# Side-chain changes in a minibinder against a DUF6436 protein

The target was a DUF6436 domain-containing protein from Pseudoalteromonas.

Target sequence: MWLVVTVSGLVYYQYNQLRVFDSVGVLEQTGWFANFKQHIGFITTNKNALIIVTDPDCGCTKQAQPHLKQLAAFSKAHNFALINIEQTASLQKLLPSTPAAVVINDKGDFVYAGPLSQGLGCAQGSGFVETVINNLVAGFNSQLLLNKTSGCYCTA

Starting minibinder: NEVVRMKNAMKRIIRALMRALNRVIGIGFRALRRIERSGLSEKEKRRAKEEVKRVTNPIEETIQLTMLEVRTIEATLMRLEERLEELEAQ

This is the structural model for those sequences.
Amino acid sequence: MWLVVTVSGLVYYQYNQLRVFDSVGVLEQTGWFANFKQHIGFITTNKNALIIVTDPDCGCTKQAQPHLKQLAAFSKAHNFALINIEQTASLQKLLPSTPAAVVINDKGDFVYAGPLSQGLGCAQGSGFVETVINNLVAGFNSQLLLNKTSGCYCTA
Amino acid sequence: NEVVRMKNAMKRIIRALMRALNRVIGIGFRALRRIERSGLSEKEKRRAKEEVKRVTNPIEETIQLTMLEVRTIEATLMRLEERLEELEAQ
């Protein structure tokens, strides 16, 4: 039946547009977190922090806007400091793909680094960041690096 | 006590997953370093590095996603333990 072939072909085409968030393993390098905090000038406060890095010229940023708005509201509801950062050439050396999220607890410890979601659409992703934030609010630090997922990411 | 045992089991699973992830990362890093130090052409080096990543990236992804699920179970068990302690104190 040609319908099955057509639908399968469209699904395959969309999956071929996916990219690995950190194919080379930049976030796996020793000292990455300390270098990231230093680069963005992060100062530990009495609040958990959600850092969002986007590239306004990236079509994936536009597709992620509903999720970004949801995350902003979600983080504010949990009294997080929300820090929005625009991708630059220098930051790109530490975070090669956008949109990206980094979660830091109120003591300055690593909680999460990775994308907002995986898969074909930003709306179809699991709530990686929401899950990590919920766990953190419950008193549990996930200490989770999710840098090898595939999804809609702009890699520079 | 059963909740505590399950929570401790999740911690052991996380430690095993972290060890496995570190081994995969280490294998990948050593392979990439060996390729970079080889006498291969730039084209051959690029191709070989891509093959290493094609193998290691899905393995790392699977381990990372599994860790997320186990971490969520661990947090759920912690909440359940706290709730049971509250009920027993009434």

All structures and binding outcomes here were computed, and would need to be confirmed by experiment.

## 1. I14Y

I14, on the binder's first helix, made no steady contact with the target. Predicted affinity increased with tyrosine, and the mutant became the working design. Y14 hydrogen-bonded to the backbone of target S142 and Q143, its length and hydroxyl group probably letting it engage a loop that isoleucine could not.

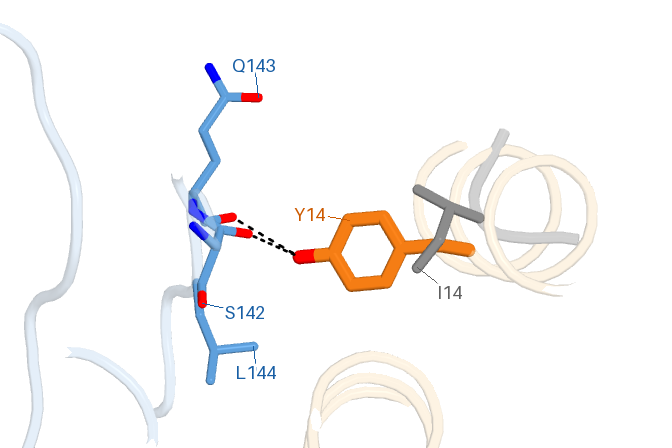
I14Y, with the old side chain in gray, the new one in orange, and target S142, Q143 and L144 in blue. Throughout, dashed lines are the polar contacts of just the one model drawn; only those that persist from model to model count as bonds in the text.

## 2. K53V and R71F

On the binder's second helix, K53 grazed target S23 and V24, while R71 lay against target F140 and S142 and hydrogen-bonded to the latter's backbone. The double mutant was strongly disfavored by the calculation and was dropped. No reliable binding arrangement emerged, and the loss could not be assigned to either mutation.

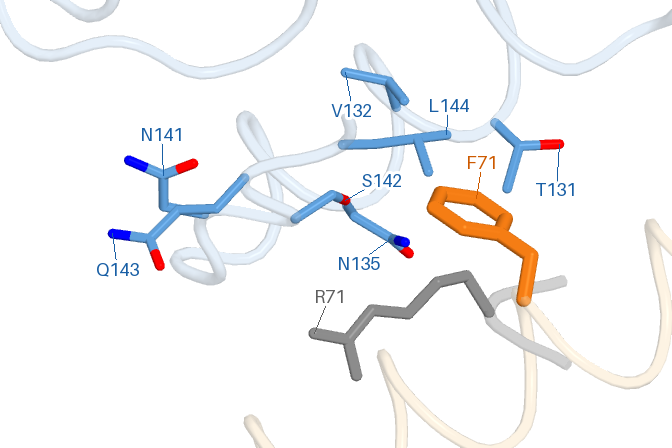
R71F near target N135, S142, Q143 and L144.

## 3. L65K and E74I

Binder L65 rested against target Q118 and F128, and binder E74 against target F140. Predicted affinity was far lower with the pair, so neither was kept. The mutant could not be placed with confidence. A charged lysine would plausibly suit the nonpolar surface of F128 poorly, but its effect was not isolated.

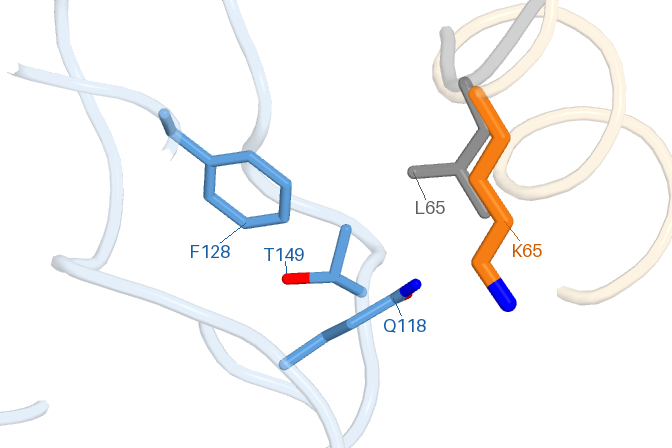
L65K overlaid on the working design's pose, with target Q118, F128 and T149.

## 4. E61W

Binder E61 touched target K148 and T149 and hydrogen-bonded to the backbone of target S150. Tryptophan was predicted to diminish binding greatly, and glutamate stayed. The modelled complex was uncertain, but the bulky ring may have crowded the loop while giving up the carboxylate's hydrogen bond.

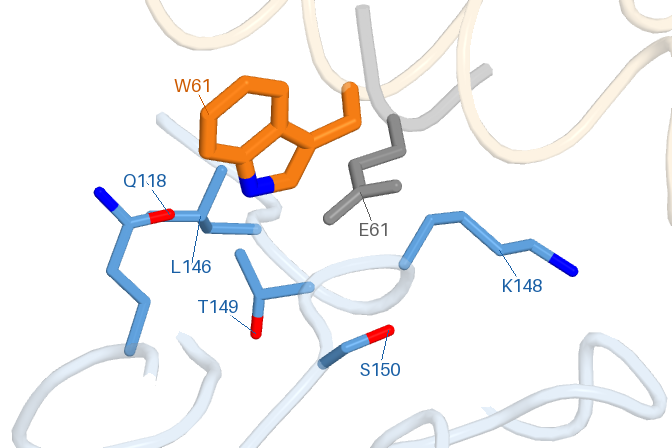
E61W beside target K148, T149 and S150.

## 5. L65I

The binder leucine contacting target Q118 and F128 was exchanged for its isomer. This mutant was far inferior by the score and was set aside. It yielded no dependable contacts to explain so large an effect. Since both residues are hydrophobic, shape may have mattered: isoleucine branches nearer the backbone and is less suited to a helix.

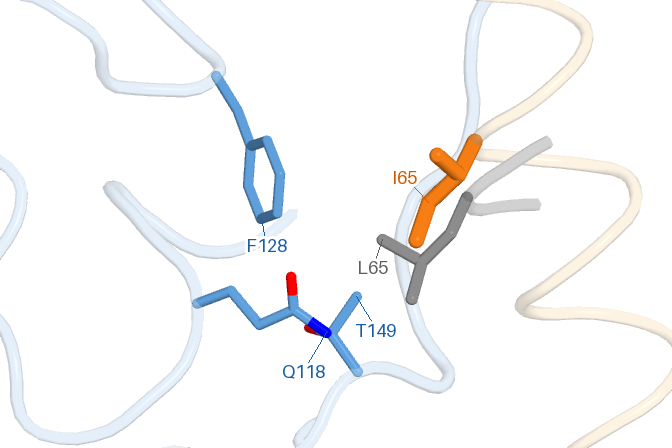
L65I with target Q118, F128 and T149.

## 6. E60H and L68W

Binder E60 formed a salt bridge with target K148 but also sat near the like-charged target E28. Binder L68 nestled against target F128, T131 and L144. Predicted affinity decreased sharply, leaving the working design unchanged.

H60 hydrogen-bonded to target E28 and still touched K148. W68 kept target F128 and L144, lost T131, and reached S126, G127 and L146. Elsewhere, binder I25 lost contact with target E28. The large ring may have shifted the binder on the surface, although either mutation could have been responsible. New contacts did not guarantee a better fit.

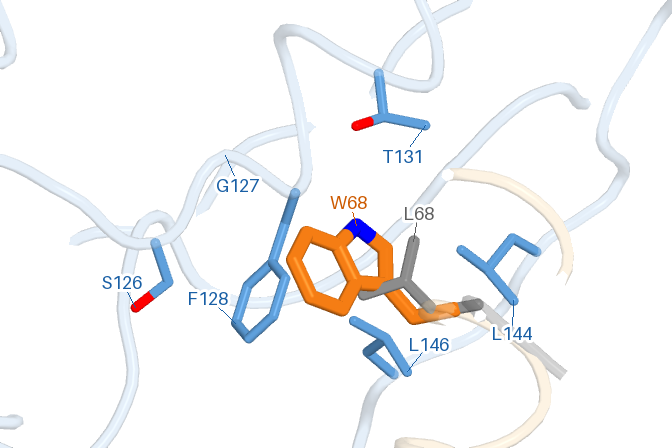
L68W among target S126, G127, F128, T131, L144 and L146.

## 7. Q64S

Binder Q64 hydrogen-bonded to the backbone of target L145, N147 and K148 and to the N147 side chain, while leaning on L146 and K148. The calculation heavily disfavored serine, which was not adopted. No convincing bound structure resulted. Serine is polar but was probably too short to reach these partners.

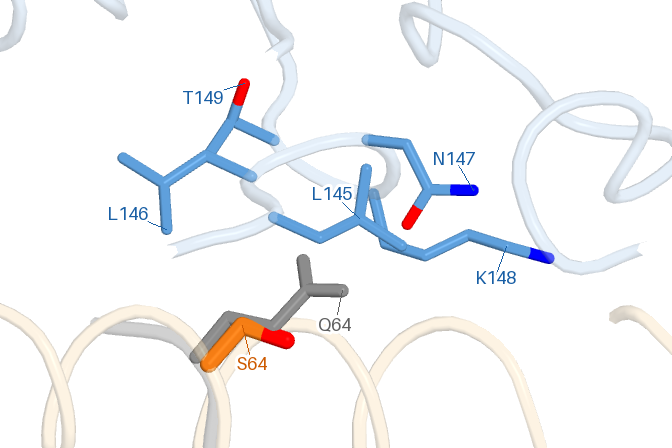
Q64S overlaid on the working design's pose, with target L145 through T149.

## 8. Q64I

Isoleucine next replaced the glutamine bonded to the target's L145–K148 stretch. Predicted affinity was much lower than for the working design, which retained Q64. The binder's placement was unresolved, likely because a hydrocarbon side chain offered the target backbone no hydrogen bonds.

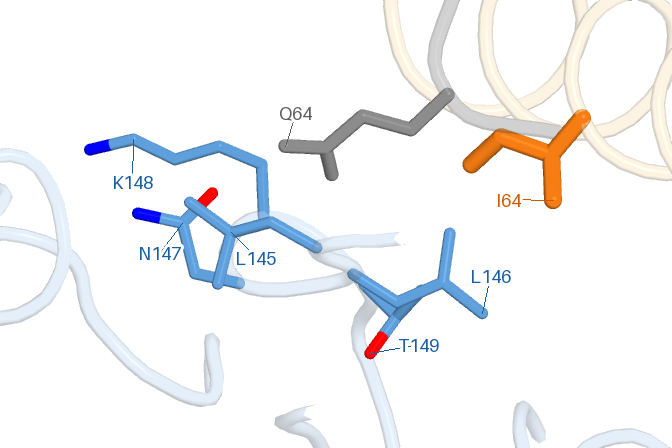
Q64I beside target L145 through T149.

## 9. Q64T

The same loop-binding glutamine was changed to threonine. By the score, the mutant was far inferior, and it was discarded. Its contacts could not be established. As with serine, a hydroxyl on a short side chain seemed a poor substitute for an extended amide.

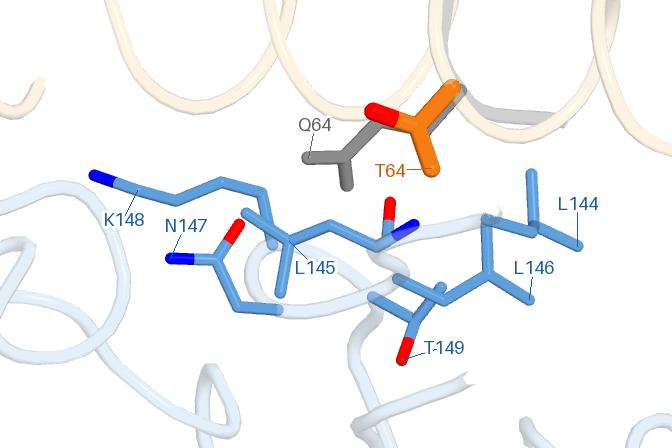
Q64T overlaid on the working design's pose, with target L144 through T149.

## 10. Q64M

Methionine, similar to glutamine in length, took its place facing target L145–K148. Predicted affinity decreased steeply, so Q64 again remained. No trustworthy complex was obtained. Taken together, the substitutions suggested that this position needed both reach and the ability to donate and accept hydrogen bonds.

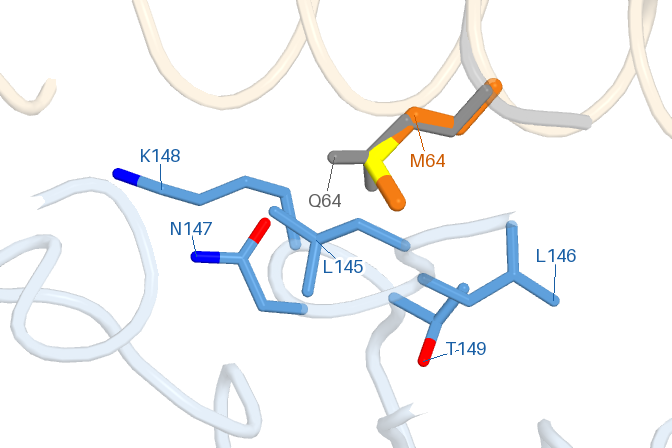
Q64M overlaid on the working design's pose, with target L145 through T149.

## 11. E74Y

Binder E74 lay against the ring of target F140. Tyrosine was predicted to diminish binding severely and was not carried forward. Aromatic rings often pair well, but this mutant had no well-defined binding mode, and the original contact did not explain the loss.

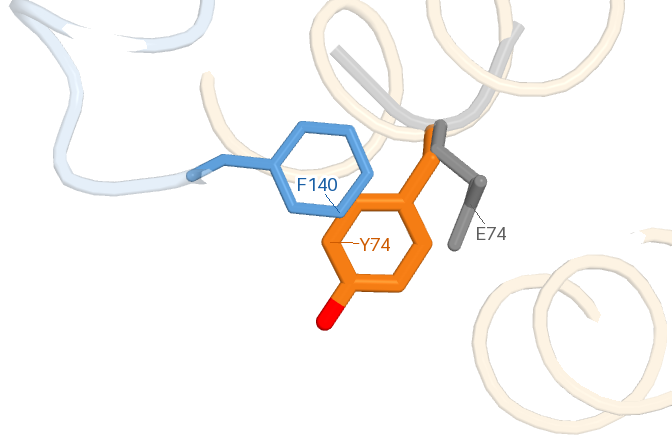
E74Y overlaid on the working design's pose, with target F140.

## 12. M67Q

Binder M67 only brushed target L144. With glutamine, predicted affinity was far lower, and methionine was retained. The bound geometry was uncertain. A polar amide may have been unwelcome beside leucine, though such a light contact hardly accounted for the size of the change.

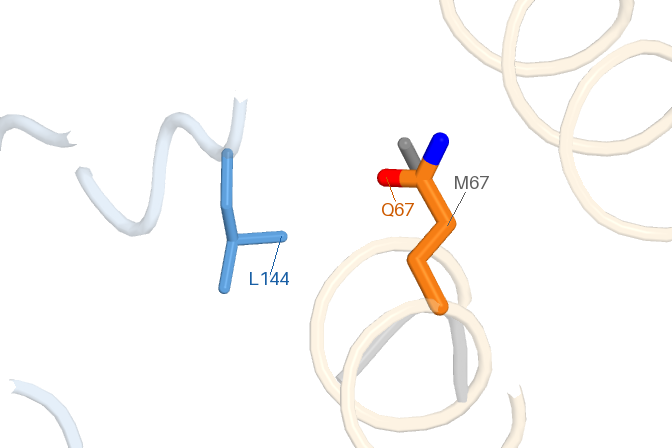
M67Q overlaid on the working design's pose, with target L144.

## 13. E60Y

Binder E60 sat between an attractive charge, target K148, and a repulsive one, target E28. Neutral tyrosine was strongly disfavored by the calculation, and the working design stood. No reliable interface was modelled. Losing the salt bridge or adding bulk may have outweighed any relief from repulsion.

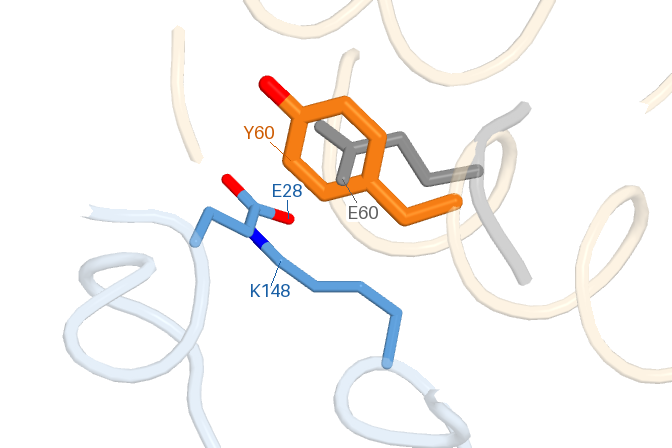
E60Y overlaid on the working design's pose, with target E28 and K148.

## 14. E74I

The binder glutamate touching target F140 became isoleucine, this time without L65K. Predicted affinity decreased greatly, and the mutation was left behind. The binder again lacked a credible placement. With both tyrosine and isoleucine disfavored, glutamate's charge or helix-forming tendency may have mattered more than added hydrophobic surface.

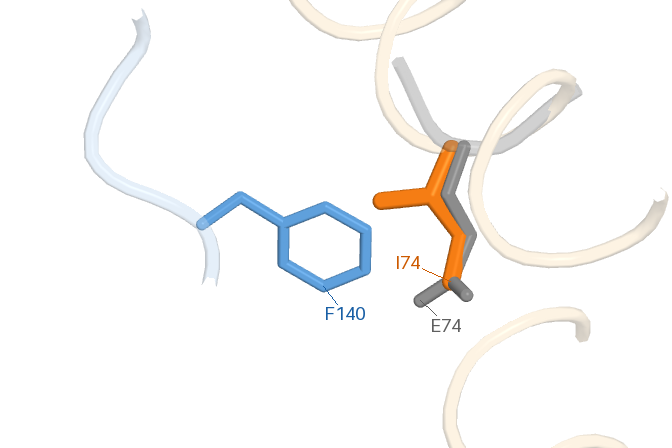
E74I overlaid on the working design's pose, with target F140.

## 15. K53Y and E82R

Toward opposite ends of the binder's second helix, K53 made glancing contact with target S23 and V24, and E82 with target A138. The double mutant was superior by the score and became the working design, with Y14 still in place.

Y53 settled against target V24, and R82 hydrogen-bonded to the backbone of target A138, while binder N57 lost a hydrogen bond to target S23. An aromatic face suits valine, and arginine can donate to a backbone carbonyl where glutamate cannot. Either mutation, or both, could have supplied the gain.

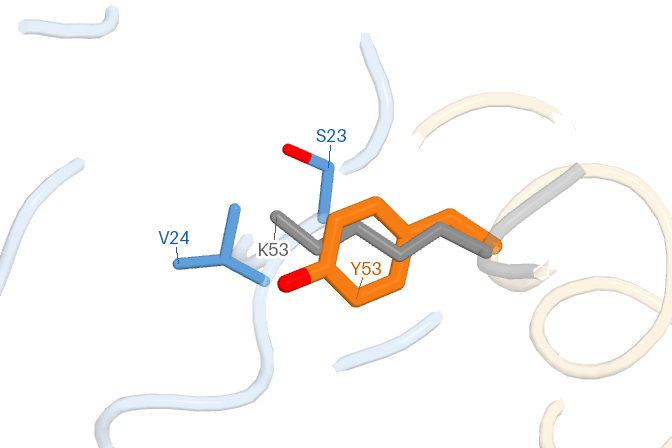
K53Y next to target S23 and V24.

## 16. E60Y with Y53 and R82

In the updated working design, E60 still touched target K148 and lay near target E28, but no longer formed the salt bridge. Tyrosine gave much lower predicted affinity, so E60 was kept. The mutant's contacts were again undetermined. Loss of the salt bridge could not explain both results, which pointed to bulk or a broader electrostatic effect.

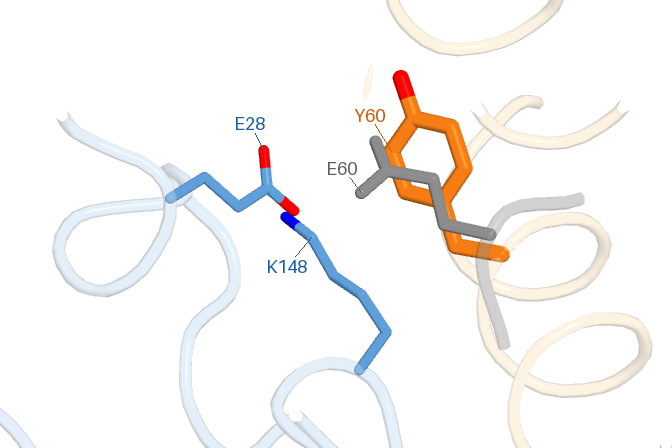
E60Y with target E28 and K148.

## 17. R71A

Binder R71 contacted target F140 and S142, with hydrogen bonds to the S142 backbone and to target Q143. Alanine was predicted to boost binding greatly and joined the working design.

A71 touched only target F140. Binder Y14, however, now pressed against target F140 and S142, though it lost its bond to the Q143 backbone, and binder Q64 gained packing against target L145. Removing the long arginine probably let the loop sit closer to the binder. This reading also fitted the earlier result with bulky F71, although K53V had accompanied that mutation.

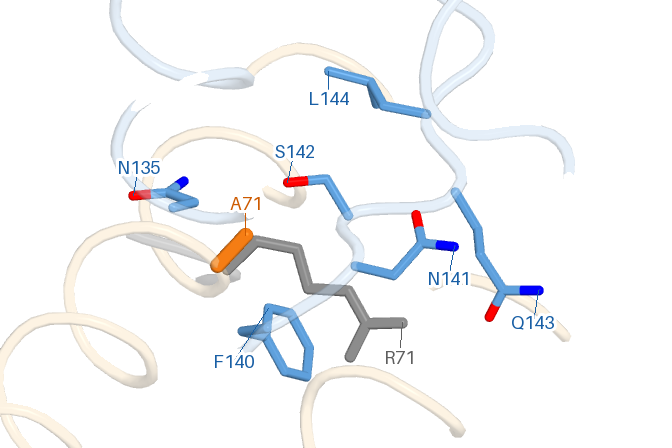
R71A near target N135, F140, S142 and Q143.

## The resulting design and the target's preferences

The best design combined I14Y, K53Y, R71A and E82R. It was far superior to the start by the score, and its interface was predicted with confidence.

Final sequence: NEVVRMKNAMKRIYRALMRALNRVIGIGFRALRRIERSGLSEKEKRRAKEEVYRVTNPIEETIQLTMLEVATIEATLMRLERRLEELEAQ

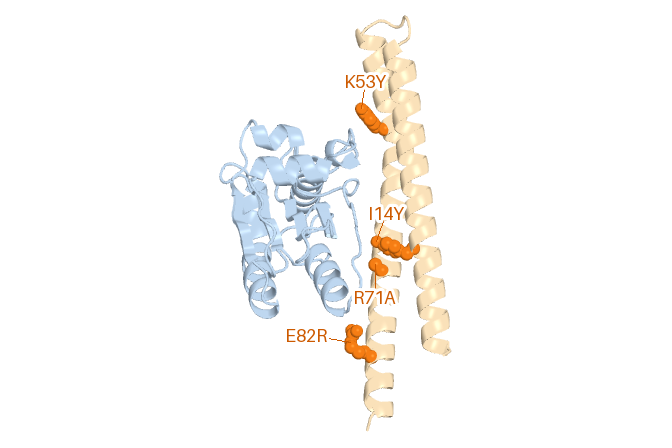
The final complex, with the target in pale blue, the binder in pale orange, and side chains that differ from the start as orange spheres.

The predictions favored a binder that hydrogen-bonded to the backbone of the target's S142–K148 stretch, using glutamine at 64 and tyrosine at 14. Beside these, binder L65, M67 and L68 covered the hydrophobic patch of target F128, L144 and L146. A small side chain was preferred at binder position 71, facing target F140, and glutamate was preferred to the replacements tried at 60, 61 and 74. At the edges, binder Y53 and R82 were favored as a pair, meeting target V24 and A138.

The calculations argued against short or nonpolar residues at binder position 64, isoleucine at 65 or 74, glutamine at 67, and large aromatic rings at 60, 61 or 74. Binder H60, K65, W68, V53 and F71 were disfavored only within double mutants, so the case against each was less certain.